Biochemist: The target is the Co2+/Mg2+ efflux protein ApaG from a Marinimicrobia bacterium, possibly just one domain of it: MNKLDKINISCKSSYLEQRSDKSKHLYFFVYNIQILNESVKAYQLLSRYWEITDSNQNKQIIKGDGVVGEQPIIEPKQKFSYNSFCPLKTQFGTMKGYYIFRENSSGDEYKVKIPEFVLTVPNSIN

The starting design is a 94-residue minibinder: MSEYAKDLKKVKKALEEIKEFLKDFIGLSDDEVANIKGKLKTELKKSGEKDFKLEVNIPEKNYKLKIWREKIDGENYFYASVVINGEWWDLGRF

Predicted structure:
């Protein structure tokens, strides 16, 4: 699987206090993924793979076709963005993974790493 | 229990969770929930063992709801997403 450095992935997360319940050890996070195609070729997002790790070293693997029920084709210089939720049993965790993209002109597939990011309850809420 | 009955249980549970999510962001009337529920039952019946996909556009509240089914290791899973003001939201698996 060739690396593809013209697909830029940005990740942001925040704690969703109104959906969380400390008494039930339920900590909800929202995260935003932005995918920018800086190349001159179109790429289709085929699948996702996530590794989610909490503070107790419990790991959860999530994989599936596309994102948000779509396999979007991201044209040259275009962006695709989506939001999702991640429940944790701990106040801290991490997410990392990758997407599989298909270059539409050639049919070649590429694994693009998703930068690891942290899910954390802000200190001001403790 | 038939596949339809199992799927219907999952879809009903999913709709209750979607209703709670949308209530936090945009609110749904009882009529809107009933309409979505009716469409889900109709599409589930129509799809049988084929691909299930329902898209509901509610332009008055500027959102589109998508619910679909995937079979993984012989078990049906239901997923939902919503587009609100052009922003995609993954609501997860049910």

Where do they meet?

Structural biologist: The binder's fourth strand pairs with the target strand around Asn83, and its side chains reach target Val30, Phe80, Tyr82 and Phe85. Other binder strands meet the target's Val68–Gly69–Glu70 loop. These structures are computed rather than measured, so every effect on binding is a prediction.

Biochemist: Call the best design so far the parent. Mutations are always in the binder, starting with Glu87Gln, Trp88Lys and Trp89Phe. Glu87 hydrogen-bonds to target Asn83, Trp88 lies against target Val68, Glu70, Phe80 and Tyr82, and Trp89 covers target Val30, Asn83 and Phe85. Do they reduce affinity?

Structural biologist: Yes, predicted affinity falls sharply, and no reliable bound arrangement emerges. Losing two large rings may strip away too much surface, but the three mutations cannot be judged separately.

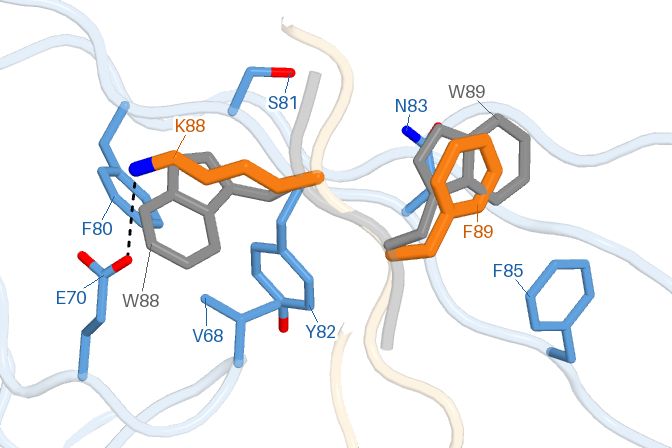
Trp88Lys and Trp89Phe near target Val68, Glu70, Phe80, Tyr82, Asn83 and Phe85, with old side chains gray, new ones orange and target residues blue. Throughout, dashed lines are the polar contacts of just the one model drawn; the text follows the consensus of the predictions, so the two can differ.

Biochemist: If we combine Trp88Lys with Phe25Glu and Tyr79Asn, at two positions without stable target contacts, does the binder hold on differently?

Structural biologist: Yes, it holds on better in the model, and this becomes the parent. Lys88 keeps the backbone bonds to target Asn83, rests against target Val68, Phe80 and Tyr82, and forms a salt bridge with target Glu70. Binder Lys66 loses its bonds to that loop, while Phe21 gains contact with target Arg19. Lysine's greasy stem and charged tip plausibly suit this pocket, though the other mutations may contribute.

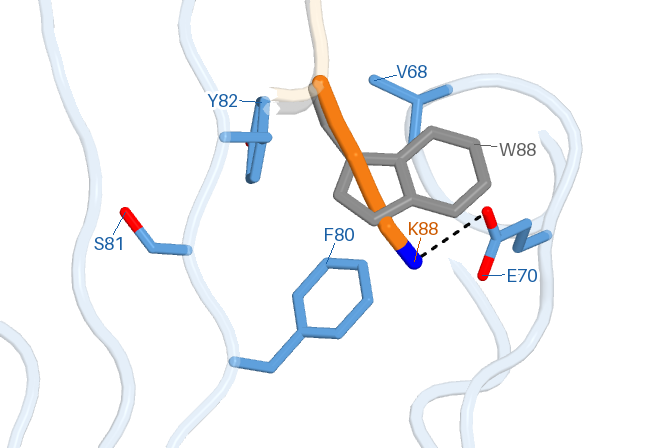
Trp88Lys beside target Val68, Glu70, Phe80 and Tyr82.

Biochemist: Take Glu25Ile, Ile72Glu and Ser81Glu. Only Ser81 has steady contacts, touching target Val68 and hydrogen-bonding to its backbone. Is affinity lost or gained?

Structural biologist: The prediction is a large loss, with no dependable docking. Glutamate cannot donate serine's hydrogen bond and brings charge against a hydrophobic residue, which makes Ser81Glu one suspect.

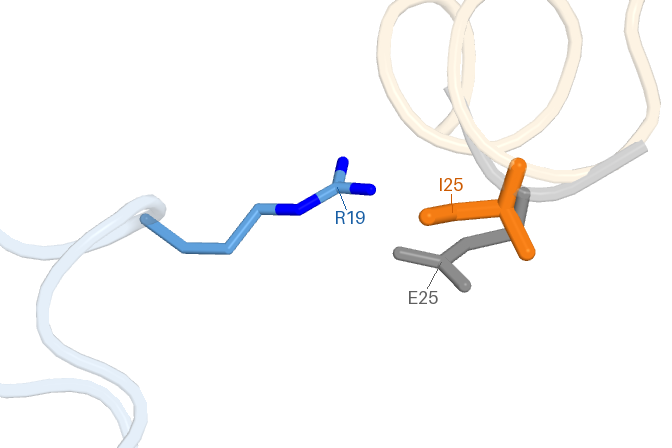
Glu25Ile, laid onto the parent's pose, near target Arg19.

Biochemist: Lys12 and Leu15, in the binder's first helix, make no lasting target contact. Is binding diminished with Lys12Leu and Leu15Met?

Structural biologist: No, computed binding is enhanced, so both carry forward. Neither new residue engages the target, although binder Lys66 regains its hydrogen bond to the backbone of target Gly69. Any benefit is presumably indirect, perhaps through helix packing.

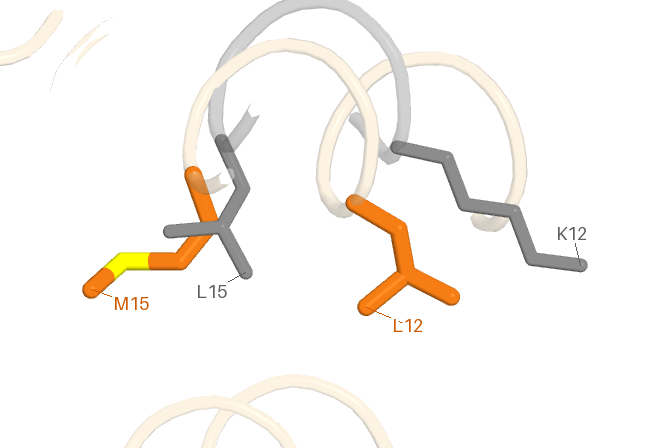
Lys12Leu and Leu15Met, with no target residue close enough to draw.

Biochemist: Binder Arg93, on the fourth strand, hydrogen-bonds to the backbone of target Lys63 and sits near the like charge of target Arg48. Glu20 has no steady partner. Do Glu20Gln and Arg93Glu reduce affinity?

Structural biologist: Yes, modelled affinity drops steeply. Neither new residue makes a stable contact, so the reversed charge finds no salt bridge with target Arg48. Losing the bond to Lys63 may matter, though Glu20Gln could share responsibility.

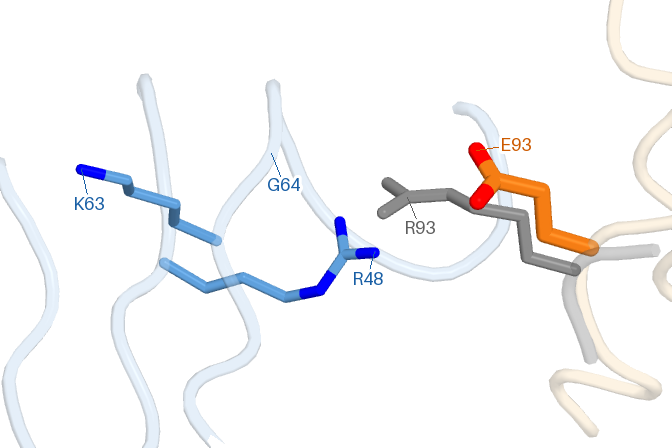
Arg93Glu near target Arg48, Lys63 and Gly64.

Biochemist: Suppose we pair Arg93Trp with Trp68Gln, replacing the second-strand ring that lies on target Val68 and Gly69. Does the hold change?

Structural biologist: Yes, it is predicted to be far weaker, and the binder's placement becomes uncertain. Glutamine probably covers the loop poorly, and tryptophan may be too bulky at 93; either could be responsible.

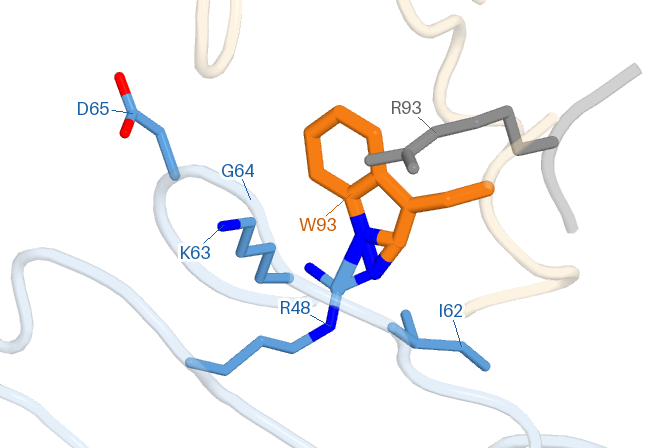
Arg93Trp near target Arg48 and the stretch from Ile62 to Asp65.

Biochemist: Ser81Ala, Lys88Arg and Trp89Phe alter the binder's hydrogen bond to target Val68, its salt bridge to target Glu70 and its cover over target Phe85. Do they lose or gain affinity?

Structural biologist: They lose heavily in the prediction, which yields no convincing complex. Alanine lacks the hydroxyl, arginine has a broader tip and phenylalanine offers less surface, but their effects are entangled.

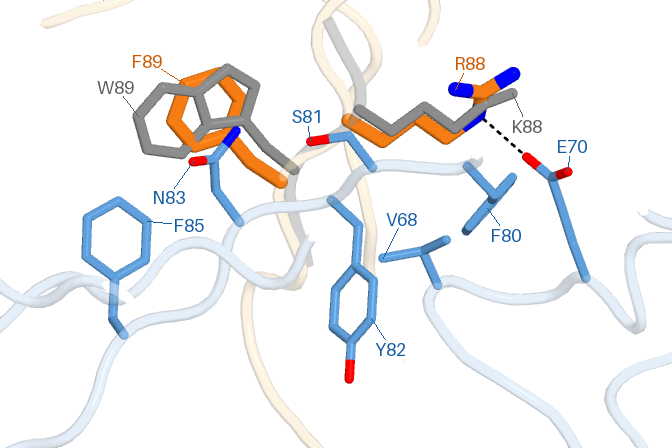
Lys88Arg and Trp89Phe near target Val68, Glu70, Phe80, Tyr82, Asn83 and Phe85.

Biochemist: Is binding diminished by Arg93Lys alone, at the position beside target Arg48 and Lys63?

Structural biologist: Yes, predicted binding is diminished. Lys93 keeps both the hydrogen bond to Lys63 and the unfavorable proximity to Arg48, and binder Glu70 now approaches the like charge of target Asp65. Lysine's more concentrated charge may be harder to accommodate here than arginine's.

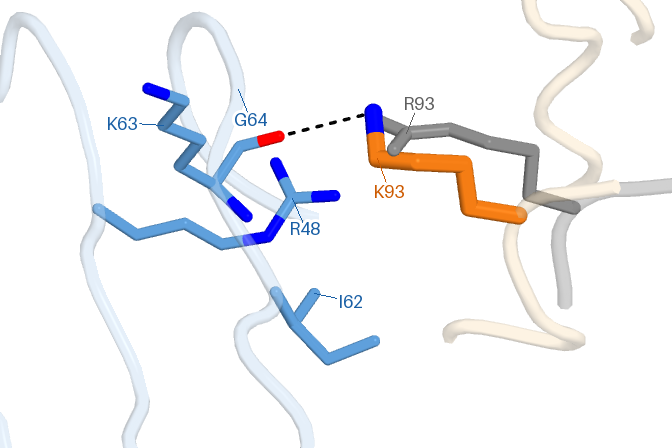
Arg93Lys near target Arg48, Ile62, Lys63 and Gly64.

Biochemist: Binder Lys66 bonds to target Gly69, Lys88 pairs with target Glu70, and Leu91 grazes target Phe85. Do Lys66Gln, Lys88Arg and Leu91Asn reduce affinity?

Structural biologist: Yes, expected affinity falls a long way, with no trustworthy pose. Both designs containing Arg88 fare badly, but each has other mutations, so arginine is only a suspect.

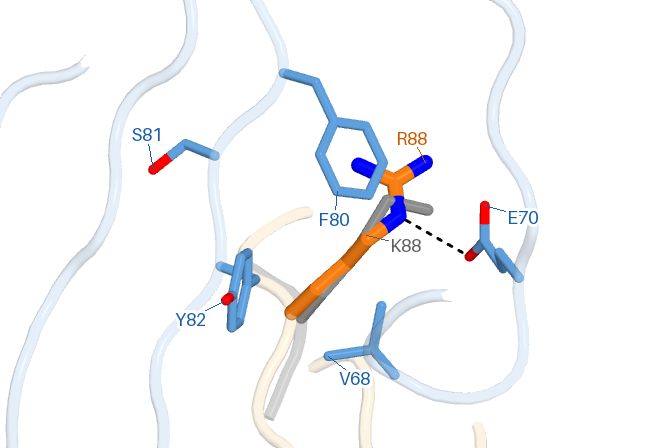
Lys88Arg beside target Val68, Glu70, Phe80 and Tyr82.

Biochemist: In this parent, binder Glu87 only brushes target Asn83. If we swap in Glu87Leu, does the binder hold on differently?

Structural biologist: Yes, its modelled hold weakens. Leu87 makes the same marginal contact, so it may simply be placing a hydrophobic group where water favors a polar one.

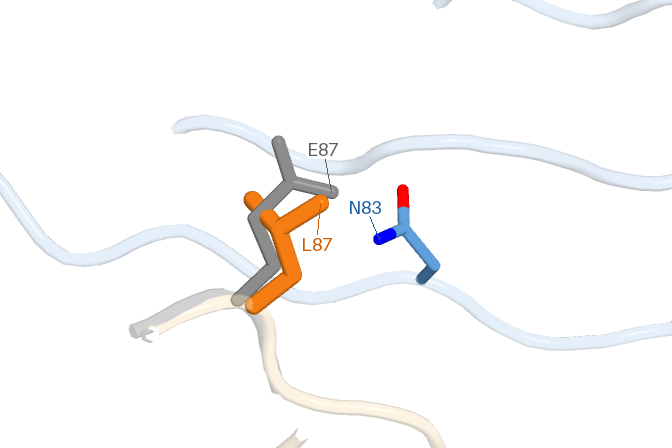
Glu87Leu beside target Asn83.

Biochemist: Does Ser81Asn, changing the third-strand residue that bonds to target Val68, lose or gain affinity?

Structural biologist: It loses a great deal of predicted affinity. Yet Asn81 keeps both the packing and the hydrogen bond, while binder Asp90 adds a bond to target Ser84 and Leu91 settles against target Phe85. The contacts do not explain this loss; the larger side chain may fit awkwardly.

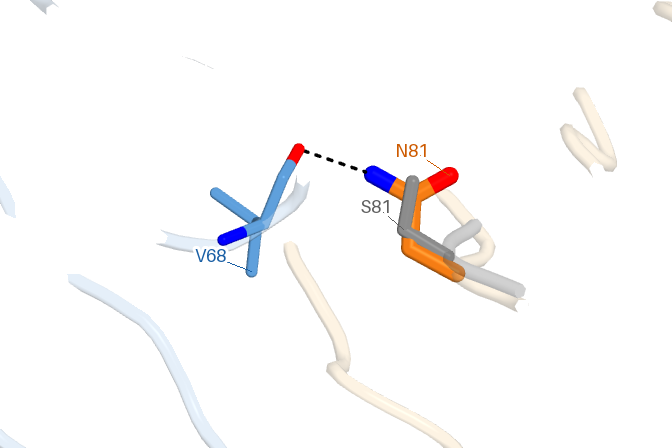
Ser81Asn beside target Val68.

Biochemist: Combine Ser81Asn with Glu20Arg and Glu87Asp, at positions with little or no target contact. Is binding diminished relative to the parent?

Structural biologist: Yes, greatly, according to the model. Arg20 reaches the backbone of target Gln18, Asn81 still bonds to target Val68, and Asp87 scarcely meets target Asn83. Ser81Asn alone could account for the drop, and its companions do not rescue it.

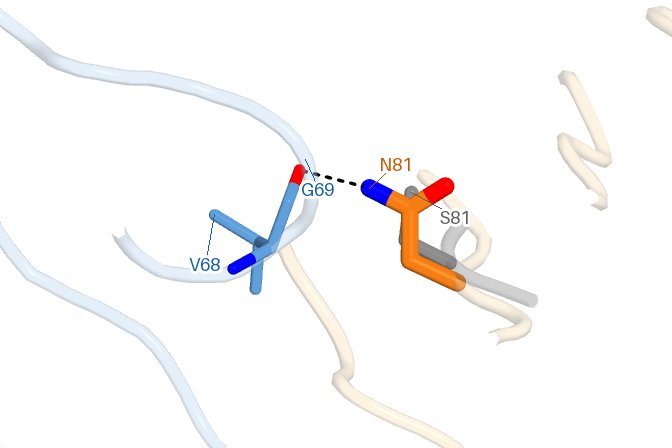
Ser81Asn beside target Val68 and Gly69.

Biochemist: Binder Phe21, in the first helix, rests against target Arg19 and Phe85, while its neighbor Glu20 is unengaged. Do Glu20Arg and Phe21Met reduce affinity?

Structural biologist: Yes, computed affinity decreases. Met21 keeps only the Phe85 contact. Arg20 makes a backbone hydrogen bond with target Arg19 but brings like charges together. Binder Glu25 gains a salt bridge to Arg19, and Lys66 loses its bond to target Gly69. The missing ring and the repulsion could both contribute.

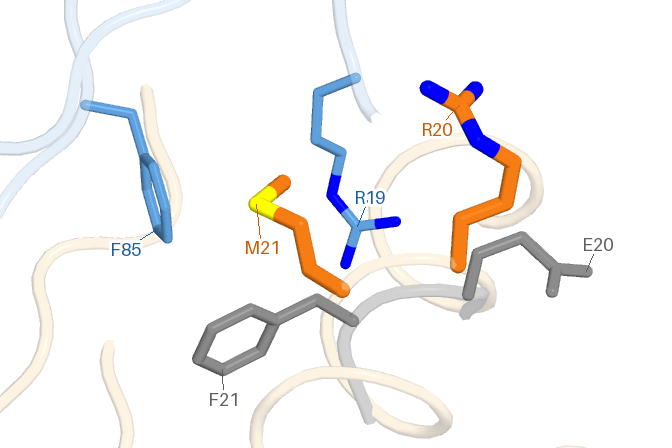
Phe21Met and Glu20Arg near target Arg19 and Phe85.

Biochemist: If Glu87Tyr replaces the glutamate skimming target Asn83, is the hold any different?

Structural biologist: Yes, the predicted hold is much weaker. Tyr87 finds no steady partner. Together with the leucine result, this suggests that greasy or aromatic groups have nothing useful to cover here, though the contacts hardly explain so large a loss.

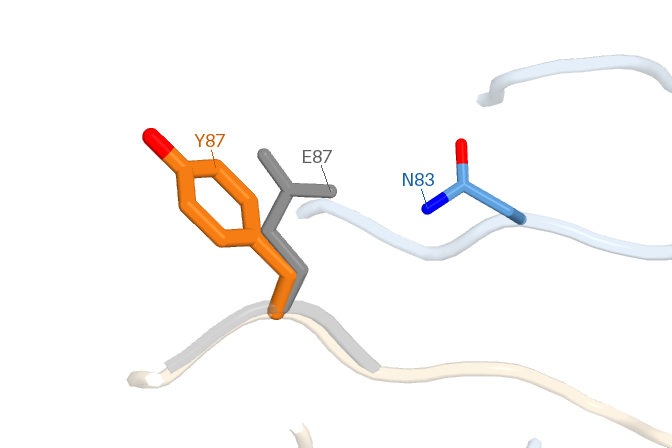
Glu87Tyr near target Asn83.

Biochemist: Binder Asp90 pairs backbones with target Asn83 and lies against target Ser84. Does Asp90Leu lose or gain affinity?

Structural biologist: It loses substantially in the prediction. Leu90 retains the pairing, touches target Val68 and makes a backbone bond to Ser84, while binder Glu70 bonds to the backbone of target Asp65 despite their like charges. Aspartate may better suit a spot near target Ser84 and the positive Arg48.

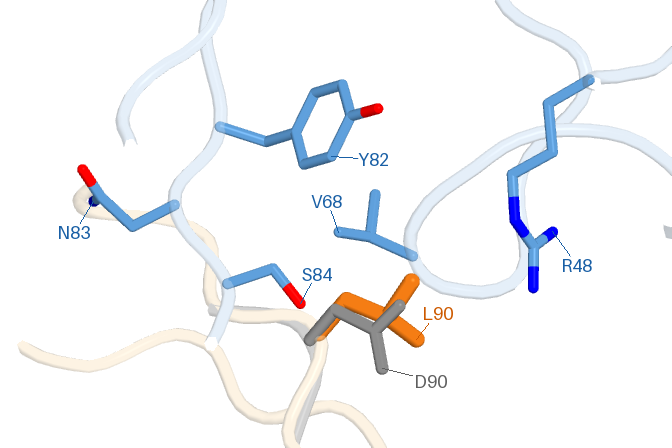
Asp90Leu among target Arg48, Val68, Tyr82, Asn83 and Ser84.

Biochemist: Is binding diminished by Arg93Gln, replacing the arginine that bonds to target Lys63 near target Arg48?

Structural biologist: No, predicted binding is enhanced, making this the parent. Gln93 keeps the hydrogen bond without the like-charge encounter. Binder Lys66 adds a bond to the backbone of target Val68, and binder Glu70 engages target Gly64 and Asp65. A neutral donor seems to suit the site, since lysine keeps the repulsion and glutamate loses the bond.

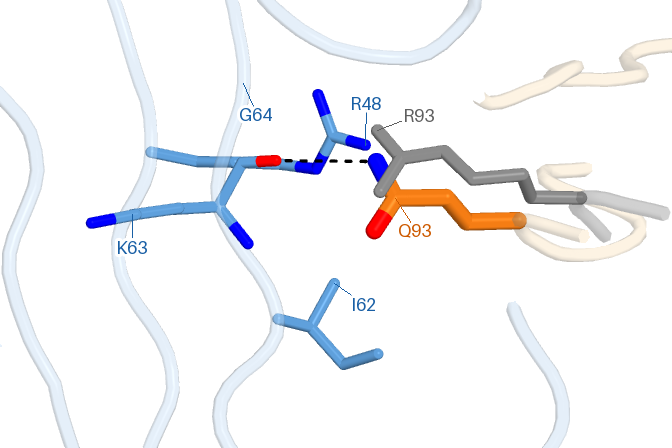
Arg93Gln near target Arg48, Ile62, Lys63 and Gly64.

Biochemist: Binder Thr42, in the second helix, and Ile84, on the third strand, have no stable target contacts. Do Thr42Asp and Ile84Val reduce affinity?

Structural biologist: No, modelled affinity is about steady, and the parent stays. Both positions remain unengaged, which probably explains the tolerance, although binder Lys66 loses its bond to target Val68.

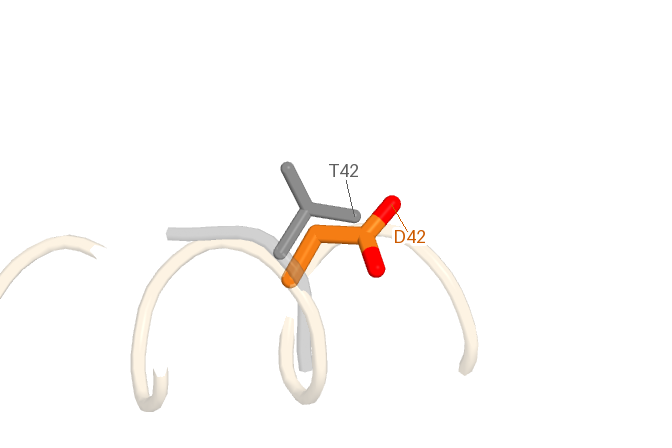
Thr42Asp, with no target residue close enough to draw.

Biochemist: Which design comes out best overall?

Structural biologist: The one carrying Lys12Leu, Leu15Met, Phe25Glu, Tyr79Asn, Trp88Lys and Arg93Gln. It has a confidently modelled interface and is predicted to bind far better than the start: MSEYAKDLKKVLKAMEEIKEFLKDEIGLSDDEVANIKGKLKTELKKSGEKDFKLEVNIPEKNYKLKIWREKIDGENYFNASVVINGEKWDLGQF

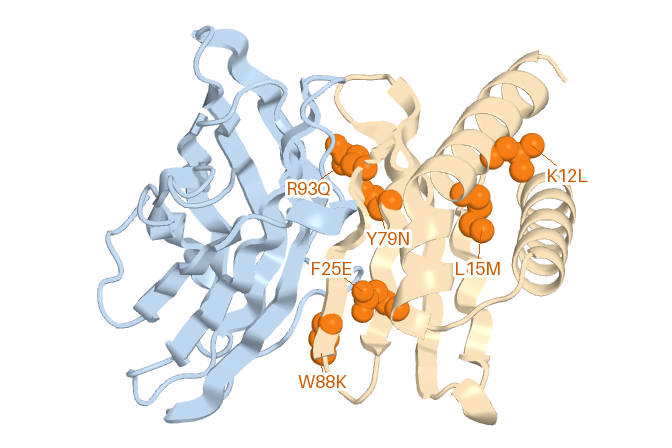
The final complex, with the target pale blue, the binder pale orange and side chains that differ from the start as orange spheres.

Biochemist: What does this target want from a binder?

Structural biologist: The predictions favor a strand whose residues 88 and 90 pair backbones with target Asn83. Along it they favor lysine at 88, lying across target Val68, Phe80 and Tyr82 to reach Glu70, small polar aspartate at 90, and neutral glutamine at 93 for the backbone of target Lys63. Glutamate is preferred at 87 despite its slight contact.

The target's Val68 loop is met by a small serine at binder position 81, a ring at 68 and a lysine donor at 66. Binder Trp89 and Phe21 cover target Phe85, though these rings, like Trp68, change only alongside other mutations. At the edge, binder Ile72 and Asp73 meet target Lys63 through packing and a salt bridge.

The models argue against enlarging Ser81, putting leucine or tyrosine at 87 or leucine at 90, and placing a charge at 93. Extra contacts alone do not guarantee better predicted binding.